# VH substitutions against the DUF3109 family protein from Flavobacteriia

The target is the DUF3109 family protein from Flavobacteriia, and the binder is an antibody Fv made of a VH and a VL.

Target sequence: MLIELGDTIISSEIFTKKFVCDLNRCKGACCVLGDAGAPLTTAEAKKIQQNLAEIEPYMSEEGKMIVREKGVSYLDYENEPVTTLVNGKECAFVHFDSNQTALCAIESAYRDGKIDNLKPISCSLYPIRVRKYEQFTAVQFHEWDICSAAVECGVKCETPVYQFLKAPLIRAFGEEYFRALENIAPEIDKIK

Starting binder, VH and VL: VH: QVQLQQSGAEVKKPGESLKISCKGSGYIFTFRYFGWVRQMPGKGLEWMGIISRGNGDTRYSPSFQGQVTISADKSISTAYMQWSSLKASDTAMYYCARLYLFSLDYPNDFGGLTITIWGQGTMVTVSS VL: DIQMTQSPSTLSASVGDRVTITCRASQSISKYLAWYQQKPGKAPKLLIYQASNLESGVPSRFSGSESGTEFTLTISSLQPDDFATYYCQQTYTSSRTFGQGTKLEIK

Predicted structure:
């Protein structure tokens, strides 16, 4: 079911699907198994470039090499900027800890106080996917088998994905928008 | 519950102007897409045009381009249709429609939108 | 503009009959076809969206199908309440063309 809210059209799944990220189980697989880099705004791509010296100590050697050669981003098949990939596979900003958990170098630098920008909003919103169409912006839930542990944890915790992702939703759309989501949730079966 | 209420019947003379309205209710948010359908006496349904309420984008059927003006209120679920100079051939029933998108795999340019709610109709009679 | 050719123009049938109404599009419109029912003096109502999906509250005796550019509305066992005029509409382009209608008369 699709719900109309401001400039967005929202899948009812963001209210009904349960999801809590469990990095200990998924090992950051969403950063590794994608077919393209993470979507970037132009402002995000510029900020990553500006902070690259502070991000590099957190990056893998392969990630550093490819970013120095090809830049922090490239245009995907829809002419949208995305993060550069290592050998057409993982994001150039992925690194792995001693447990083989995939971590974002941008997020690691941010958490250590080295930079002031968060990881890309598209990564922060996952599994919520945002796509701009000619007439509206679509807000959907991406169901992906590699995230089954997060779905299980969300069901156990009784946490809808829109609640789990409150902070990135507010970052992307603002507090008024998130309050509107909270108002929709109890009435989801009445909206068509 | 969710419904469209149209303005009342109109009897006009050729050359007069007219603006009719359509108001949605029973939905907790505003409707995004409104459209208009003409039905001439004893005839079938004719698509006239669509408006996206939020940004005012319109697309008219080629037969109605330049013949009417479709508009909408930015803050409430109300749409309008307006003639600057009525003709006798404008005599018809005019239905307001709410259009809804059932899936996001639709083509661009207002494609994939389906009428889910019809207003009760506004009869417009134009005679000298 | 995409033309929708609807047939027959008038159909007479008895209660219990299987009834079929057809729309042909002048070009491919994928699944983007809706069916509406209009009773005399009333506004139309949606029966079928995207060629084959039944709208909420519509009786299960109504069904829709497609084959290429031909679209079919079927009533599996005609009821007295089904006396009405039926319209198809392509919803693929912004011109959103209606068929000319089929008047279903109950004998």
């Amino acid at each position: 079911m699709l719900i109309e809210l401001g400039d967005t059209i929202i899948s009812s799944e963001i209210f009904t699907k349960k999801f809590v990220c469990d990095l200990n189980r998924c090992k950051g697989a969403c950063c590794v198994l994608g077919d393209a880099g993470a979507p970037l705004t132009t402002a995000e791509a510029k900020k990553i470039q500006q902070n690259l010296a502070e991000i590099e100590p957190y990056m893998s050697e392969e990630g550093k090499m490819i970013v120095r050669e090809k830049g922090v981003s490239y245009l995907d098949y829809e002419n949208e900027p995305v993060t550069t990939l290592v050998n057409g596979k993982e994001c150039a900003f992925v690194h792995f800890d001693s447990n083989q958990t995939a971590l974002c170098a941008i997020e690691s630098a941010y958490r250590d106080g080295k930079i002031d920008n968060l990881k890309p909003i598209s990564c922060s919103l996952y599994p919520i996917r945002v796509r701009k169409y000619e007439q509206f912006t679509a807000v959907q839930f991406h169901e992906w088998d590699i995230c089954s542990a997060a779905v299980e944890c969300g069901v156990k915790c009784e946490t809808p994905v829109y609640q789990f992702l409150k902070a990135p939703l507010i970052r992307a759309f603002g507090e008024e928008y998130f309050r509107a989501l909270e108002n929709i949730a109890p009435e989801i079966d009445k909206i068509k | 519950q969710v419904q469209l209420q149209q303005s009342g019947a109109e009897v006009k003379k050729p050359g007069e102007s007219l603006k009719i309205s359509c108001k949605g209710s029973g939905y907790i948010f505003t409707f995004r897409y409104f459209g208009w359908v003409r039905q001439m006496p004893g005839k079938g349904l004719e698509w006239m045009g669509i408006i996206s309420r939020g940004n005012g984008d319109t697309r008219y059927s080629p037969s109605f381009q330049g013949q009417v003006t479709i508009s909408a209120d930015k803050s409430i679920s109300t749409a309008y249709m307006q003639w600057s100079s009525l003709k006798a051939s404008d005599t018809a029933m005019y239905y307001c429609a709410r259009l809804y998108l059932f899936s996001l795999d639709y083509p661009n340019d207002f494609g994939g939108l389906t009428i889910t709610i019809w207003g009760q109709g506004t009869m417009v009679t134009v005679s000298s | 503009d995409i033309q929708m050719t609807q047939s027959p123009s008038t159909l007479s049938a008895s209660v219990g009959d299987r009834v079929t109404i057809t729309c042909r599009a002048s070009q491919s419109i994928s699944k983007y076809l809706a069916w509406y029912q209009q009773k005399p003096g009333k506004a139309p109502k949606l029966l079928i969206y995207q060629a084959s999906n039944l709208e909420s509250g519509v009786p299960s005796r109504f069904s829709g199908s497609e084959s290429g550019t031909e679209f079919t509305l079927t009533i599996s066992s005609l009821q007295p309440d089904d006396f009405a005029t039926y319209y198809c509409q392509q919803t693929y382009t912004s011109s959103r063309t209606f068929g000319q209608g089929t008047k279903l008369e109950i004998k």

The structures and binding outcomes on this page are all computed from predicted interfaces; none has been measured. Residues are numbered sequentially along each chain as shown, not by an antibody scheme.

1. This mutant carries two VH substitutions, R32L in CDR-H1 and F110Y in CDR-H3. Binding to the target probably improves, and both are carried forward. In the starting design, R32 lies against the target's E4, D7 and I9, and its side chain hydrogen-bonds to the backbone of G6 and Q135. L32 gives up those side-chain bonds, but its own backbone bonds to E4 and its side chain rests on E4, I9 and F136. F110 only touches the target's Q135, whereas Y110 touches it and hydrogen-bonds to it as well. Nearby, VH Y33 gains contact with Q135 and VH R53 bonds to the backbone of G6, while VH F29 leaves L5. A plausible reading is that leucine suits the nonpolar I9 and F136 while the tyrosine hydroxyl suits the polar Q135, but the two changes come together and their shares cannot be separated.

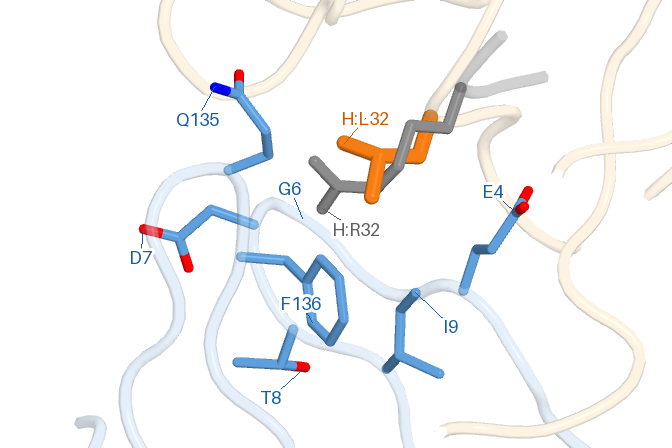
Close-up of VH R32L, with the old side chain in gray, the new one in orange and the target's E4, G6, D7, T8, I9, Q135 and F136 in blue. Each close-up shows one of several predicted models, with close polar atoms joined by dashes; the text goes by what most predictions agree on, which may be fewer bonds.

2. The next mutant has VH G54R, in CDR-H2. Carrying it, the binder is predicted to bind worse than the best design so far, so G54 stays. Glycine at this position comes only marginally near the target's D7. R54 does make contact with D7, and a positive charge beside an acidic residue looks attractive on paper, yet no salt bridge appears in the model. Meanwhile VH L32 loses F136 and VH R53 loses its hydrogen bond to the backbone of G6. The likely reason for the decline is that these neighboring losses outweigh one new contact.

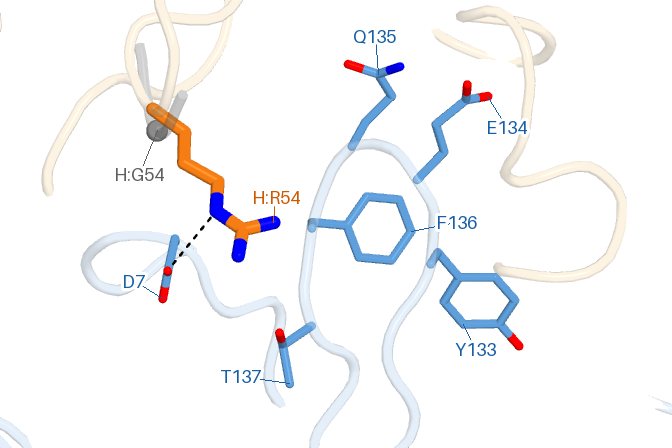
Close-up of VH G54R, with the target's D7, Y133, E134, Q135, F136 and T137 drawn.

3. Here the substitution is VH Y33F, in CDR-H1. The variant is modelled as a stronger binder than the best design so far, and F33 is carried forward. Y33 sits against the target's Q135; F33 sits instead against I9 and F136. Around it, the side chain of VH S52 now hydrogen-bonds to the backbone of Q135, VH L101 reaches I9, and VH L32 exchanges F136 for D7. VH R53 loses its bond to the backbone of G6. Removing the hydroxyl leaves a purely nonpolar ring, which probably suits the nonpolar I9 and F136 better.

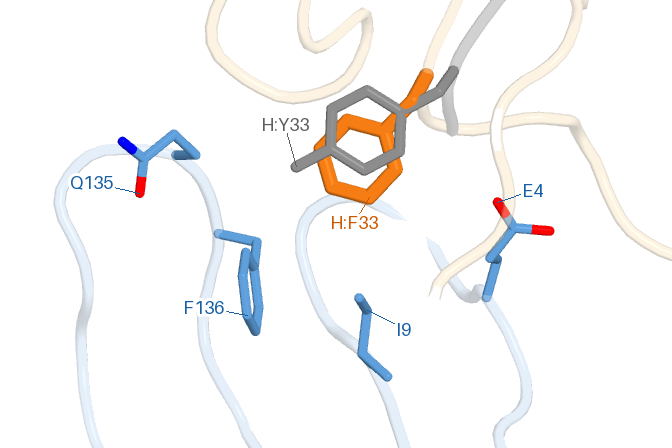
Close-up of VH Y33F, with the target's E4, I9, Q135 and F136 drawn.

4. The same CDR-H1 position is changed again, with VH F33L. Next to the best design so far, this variant is predicted to bind the target far worse, and F33 is kept. The phenylalanine ring rests on the target's I9 and F136, while L33 makes only marginal contact with E4, I9, Q135 and F136. Some contacts appear elsewhere: VH L101 meets L2, and VH D109 meets Y133 and bonds through its side chain to the backbone of E134. They do not make up the difference in the prediction. Leucine is nonpolar too, so the missing element is probably the larger, aromatic surface.

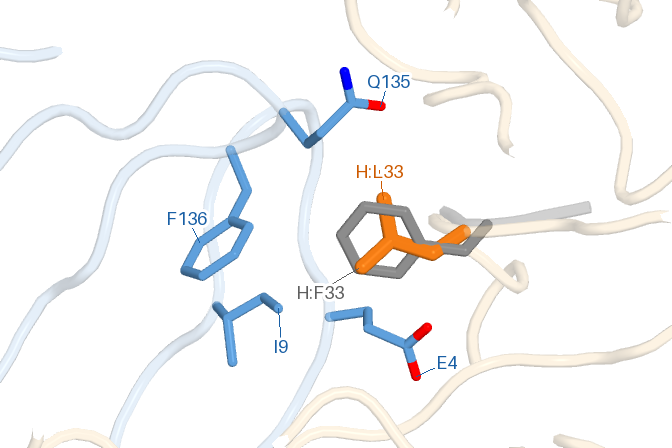
Close-up of VH F33L, with the target's E4, I9, Q135 and F136 drawn.

5. This mutant carries VH L99R, in CDR-H3. Incorporating it is expected to reduce affinity by a large margin, so L99 remains. L99 has only slight contact with the target's E4, and the model does not place R99 reliably at all. An arginine near a glutamate might be expected to help, but no such pairing is seen. With so little contact before and none that can be trusted after, the interface does not explain the size of the loss.

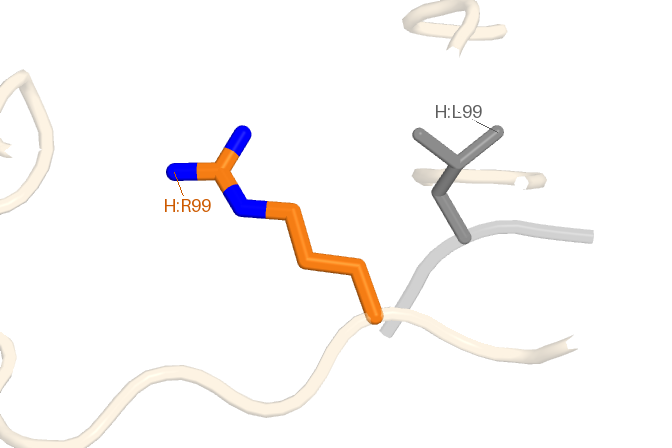
Close-up of VH L99R; no target residue is close enough to be drawn.

6. The substitution is VH Y110I, at the CDR-H3 position first altered in the opening mutant. With it introduced, the predicted affinity of the binder for the target falls, and Y110 stays. Both side chains touch the target's Q135, and the isoleucine model even gains contacts to Q135 from VH F33 and VH D57. Contact count is therefore not the explanation. Isoleucine lacks both the ring and the hydroxyl of tyrosine, so it probably makes a poorer partner for a polar glutamine.

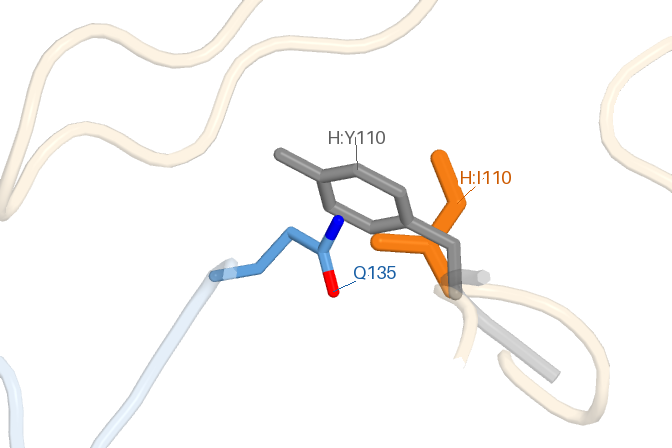
Close-up of VH Y110I, with the target's Q135 drawn.

7. Next comes VH R98G, in CDR-H3. For this variant, binding to the target probably deteriorates, and severely, so R98 is retained. R98 forms a salt bridge with the target's E4. Glycine has no side chain to replace it, and G98 keeps no steady contact with the target. The likely cause is simple electrostatics: the negative charge of E4 loses its positive partner.

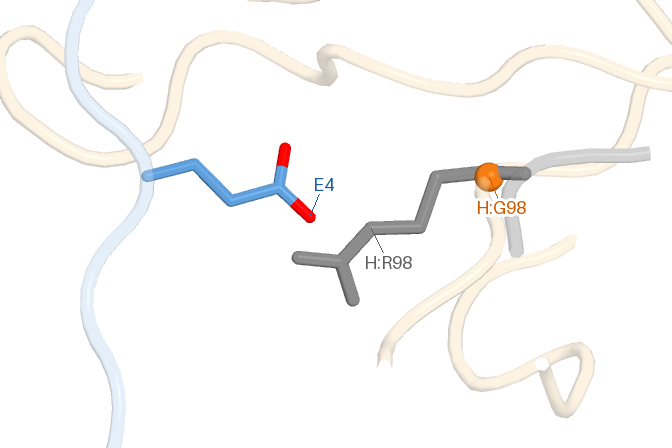
Close-up of VH R98G, with the target's E4 drawn.

8. This mutant combines VH G54L in CDR-H2 with VH Y100W in CDR-H3. Carrying both, the binder is predicted to bind worse than the best design so far, and neither is kept. L54 contacts the target's D7, which G54 scarcely meets. Y100 touches L2 and its side chain hydrogen-bonds to the backbone there; W100 touches L2 and I9 but loses that bond. VH R53 gains a salt bridge with E4, VH L101 gains L2, and the backbone of VH L104 bonds to Y133. Against this, VH F29 loses I3 and I184, and VH L32 loses D7. A nonpolar leucine beside an acidic residue and the lost tyrosine bond are both possible reasons, and the pair does not show which matters more.

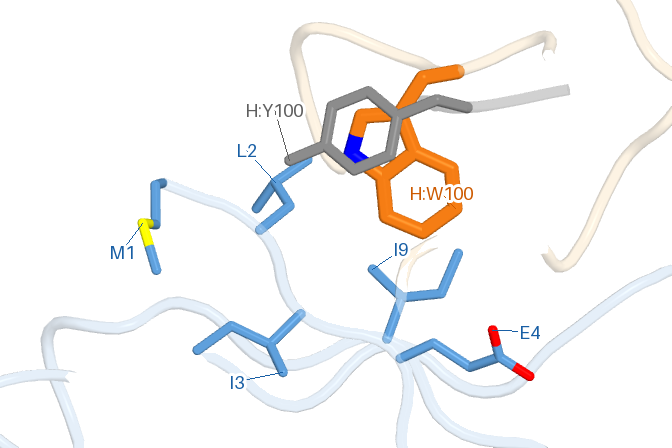
Close-up of VH Y100W, with the target's M1, L2, I3, E4 and I9 drawn.

9. Two VH substitutions are made together, D57N in CDR-H2 and L104F in CDR-H3. The variant is predicted to be about the same as the best design so far in binding, so D57 and L104 stay in place. D57 sits close to the target's E134, which has the same negative charge. N57 removes that clash of charges but only grazes E134 and Q135. L104 covers L2, F136, A138 and Q140, and F104 covers the same group plus I9. Both residues at 104 are nonpolar, which probably explains why the patch accepts either, though opposing effects from the two changes could also cancel.

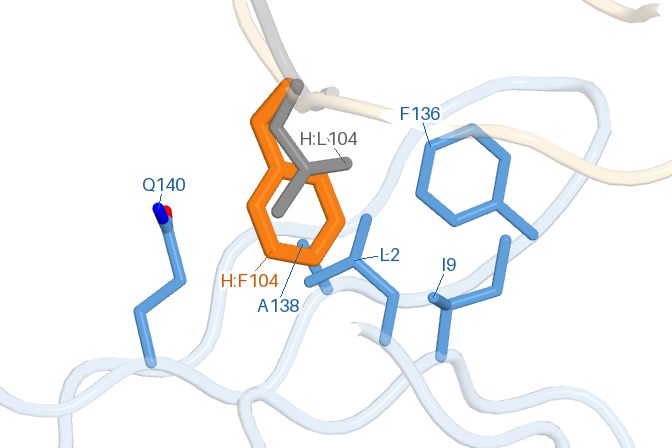
Close-up of VH L104F, with the target's L2, I9, F136, A138 and Q140 drawn.

10. The substitution is VH L32Y, in CDR-H1. Next to the best design so far, this variant is expected to bind the target about equally well, and L32 is kept. L32 touches the target's E4, D7 and I9 and bonds to E4 through its backbone. Y32 holds those three side-chain contacts, adds F136, and bonds through its side chain to the backbone of Q135. The surroundings shift too. VH T30 bonds to the backbone of L2, the backbone of VH F31 bonds to E4, and VH R53 forms a salt bridge with E4. In turn, VH R98 loses its salt bridge with E4, VH S52 its bond to Q135, and VH L101 its contact with I9. Gains and losses probably offset each other.

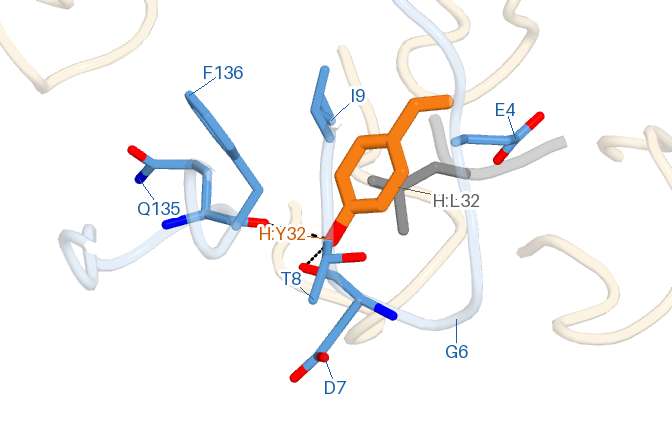
Close-up of VH L32Y, with the target's E4, G6, D7, T8, I9, Q135 and F136 drawn.

11. This mutant has VH R98K, in CDR-H3. Incorporating it is predicted to boost affinity, and K98 is carried forward. The salt bridge with the target's E4 is present with either residue, as expected when one positive side chain replaces another. What changes is nearby: VH T30 now forms a backbone-to-backbone hydrogen bond with E4, and its side chain bonds to the backbone of G6. These extra bonds may account for the gain; the contact at 98 itself does not show why lysine should be preferred.

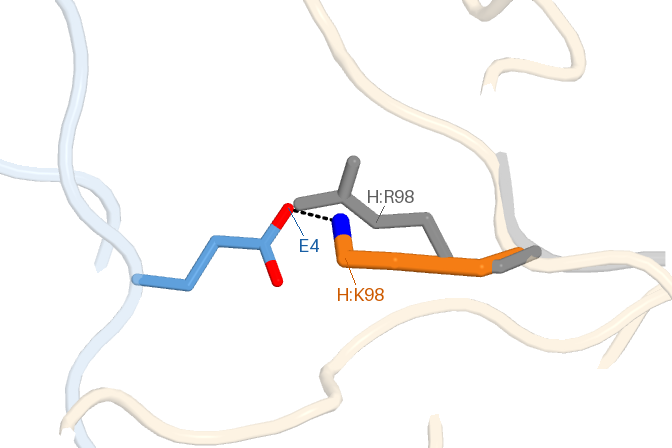
Close-up of VH R98K, with the target's E4 drawn.

12. Here VH L32F in CDR-H1 is paired with VH S52V in CDR-H2. With both introduced, the modelled affinity of the binder for the target falls, and L32 and S52 remain. F32 keeps the backbone bond to the target's E4 and touches E4, G6, D7 and F136, but no longer I9. S52 bonds through its side chain to the backbone of Q135, while V52 merely touches Q135. VH T30 loses its bonds to E4 and G6, and VH F33 loses F136. Valine has no polar group with which to replace the serine bond, a probable part of the decline, but the share due to F32 is unknown.

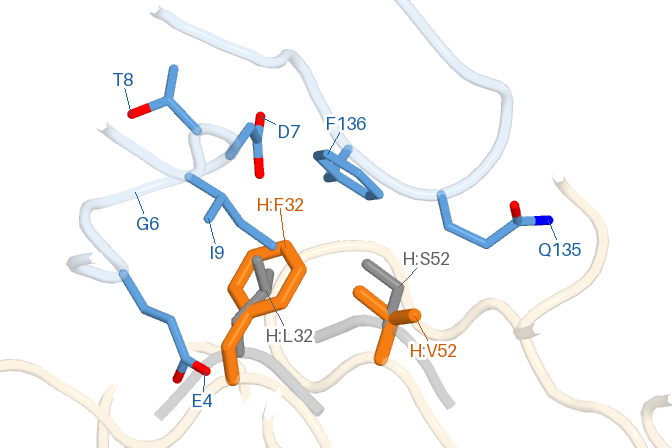
Close-up of VH L32F and S52V, with the target's E4, G6, D7, T8, I9, Q135 and F136 drawn.

13. The substitution is VH N55S, in CDR-H2. For this variant, binding to the target probably deteriorates, so N55 stays. The side chain of N55 hydrogen-bonds to the backbone of the target's E134, whereas S55 comes only marginally near D7 and Q135. VH P107 gains Y133, but VH L104 loses I9, and VH Y106 loses both its contact with Y133 and its hydrogen bond to Q135. Serine is polar as well, but smaller, and probably cannot reach the same partner.

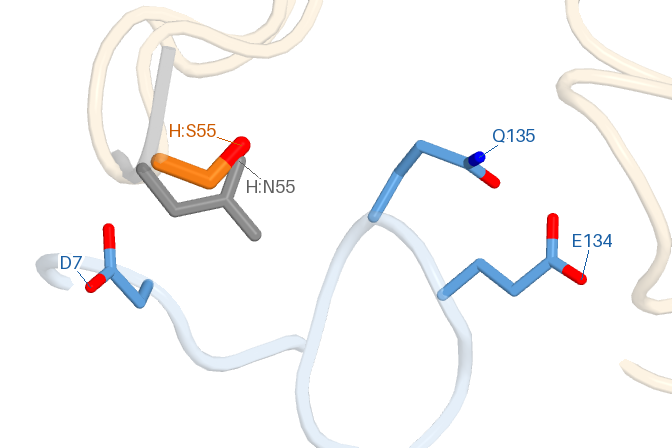
Close-up of VH N55S, with the target's D7, E134 and Q135 drawn.

14. This mutant carries VH G54H, in CDR-H2. It is predicted to be about level with the best design so far in binding, and G54 is kept. G54 is only marginally in contact with the target's G6 and D7. H54 touches D7 and hydrogen-bonds to it, while the backbone of VH D109 loses its bond to Q135. One polar contact gained and another lost probably come out even.

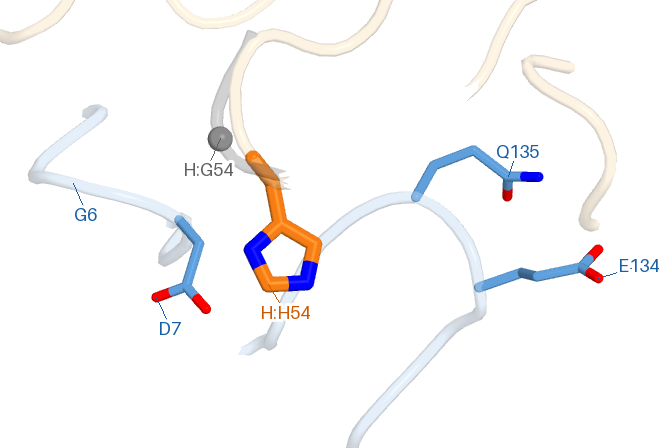
Close-up of VH G54H, with the target's G6, D7, E134 and Q135 drawn.

The best design overall is therefore the one with VH R32L, Y33F, R98K and F110Y. It is predicted to bind far better than the starting design, though its modelled interface carries only moderate confidence.

Final binder, VH and VL: VH: QVQLQQSGAEVKKPGESLKISCKGSGYIFTFLFFGWVRQMPGKGLEWMGIISRGNGDTRYSPSFQGQVTISADKSISTAYMQWSSLKASDTAMYYCAKLYLFSLDYPNDYGGLTITIWGQGTMVTVSS VL: DIQMTQSPSTLSASVGDRVTITCRASQSISKYLAWYQQKPGKAPKLLIYQASNLESGVPSRFSGSESGTEFTLTISSLQPDDFATYYCQQTYTSSRTFGQGTKLEIK

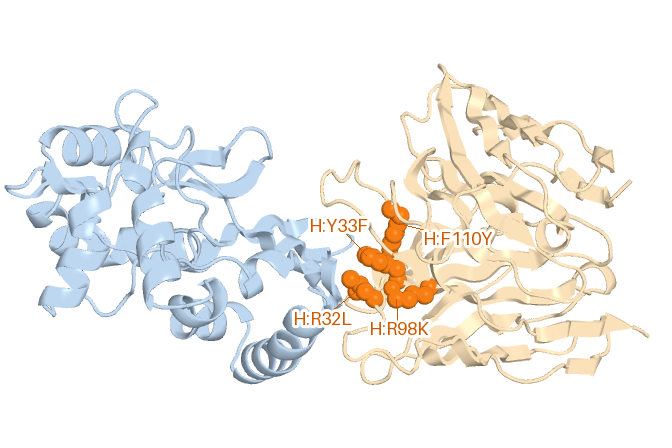
The whole final complex, with the target in pale blue, the binder in pale orange and the side chains that differ from the start as orange spheres.

What this target wants from a binder, as far as the predictions go, is a VH surface that is nonpolar in the middle and carries well-placed polar and charged groups around it. Position 33 favors an aromatic, nonpolar side chain against the target's I9 and F136: phenylalanine is preferred to tyrosine, and leucine is much poorer. Position 98 needs a positive charge for E4, with lysine favored over arginine and glycine strongly disfavored. Position 104 calls for a nonpolar side chain over L2, F136, A138 and Q140; phenylalanine seems tolerated, though it was tried only alongside D57N.

Position 110 favors tyrosine over isoleucine beside Q135, while its advantage over the original phenylalanine is not isolated. Position 32 accepts leucine or tyrosine about equally; the gain on leaving arginine came with F110Y, and the loss with phenylalanine came with S52V. In CDR-H2, N55 is worth keeping for its bond to the backbone of E134. S52 and Y100 also make side-chain bonds to the target's backbone, and keeping them is prudent, although each was replaced only as part of a pair.

The predictions advise against arginine at 99, even though the contacts do not say why. They also give no reason to fill position 54: arginine is worse, histidine brings no gain, and leucine appears only in a weaker double mutant. The broader lesson is that a new contact with D7 does not by itself improve predicted binding, particularly when neighboring contacts are lost.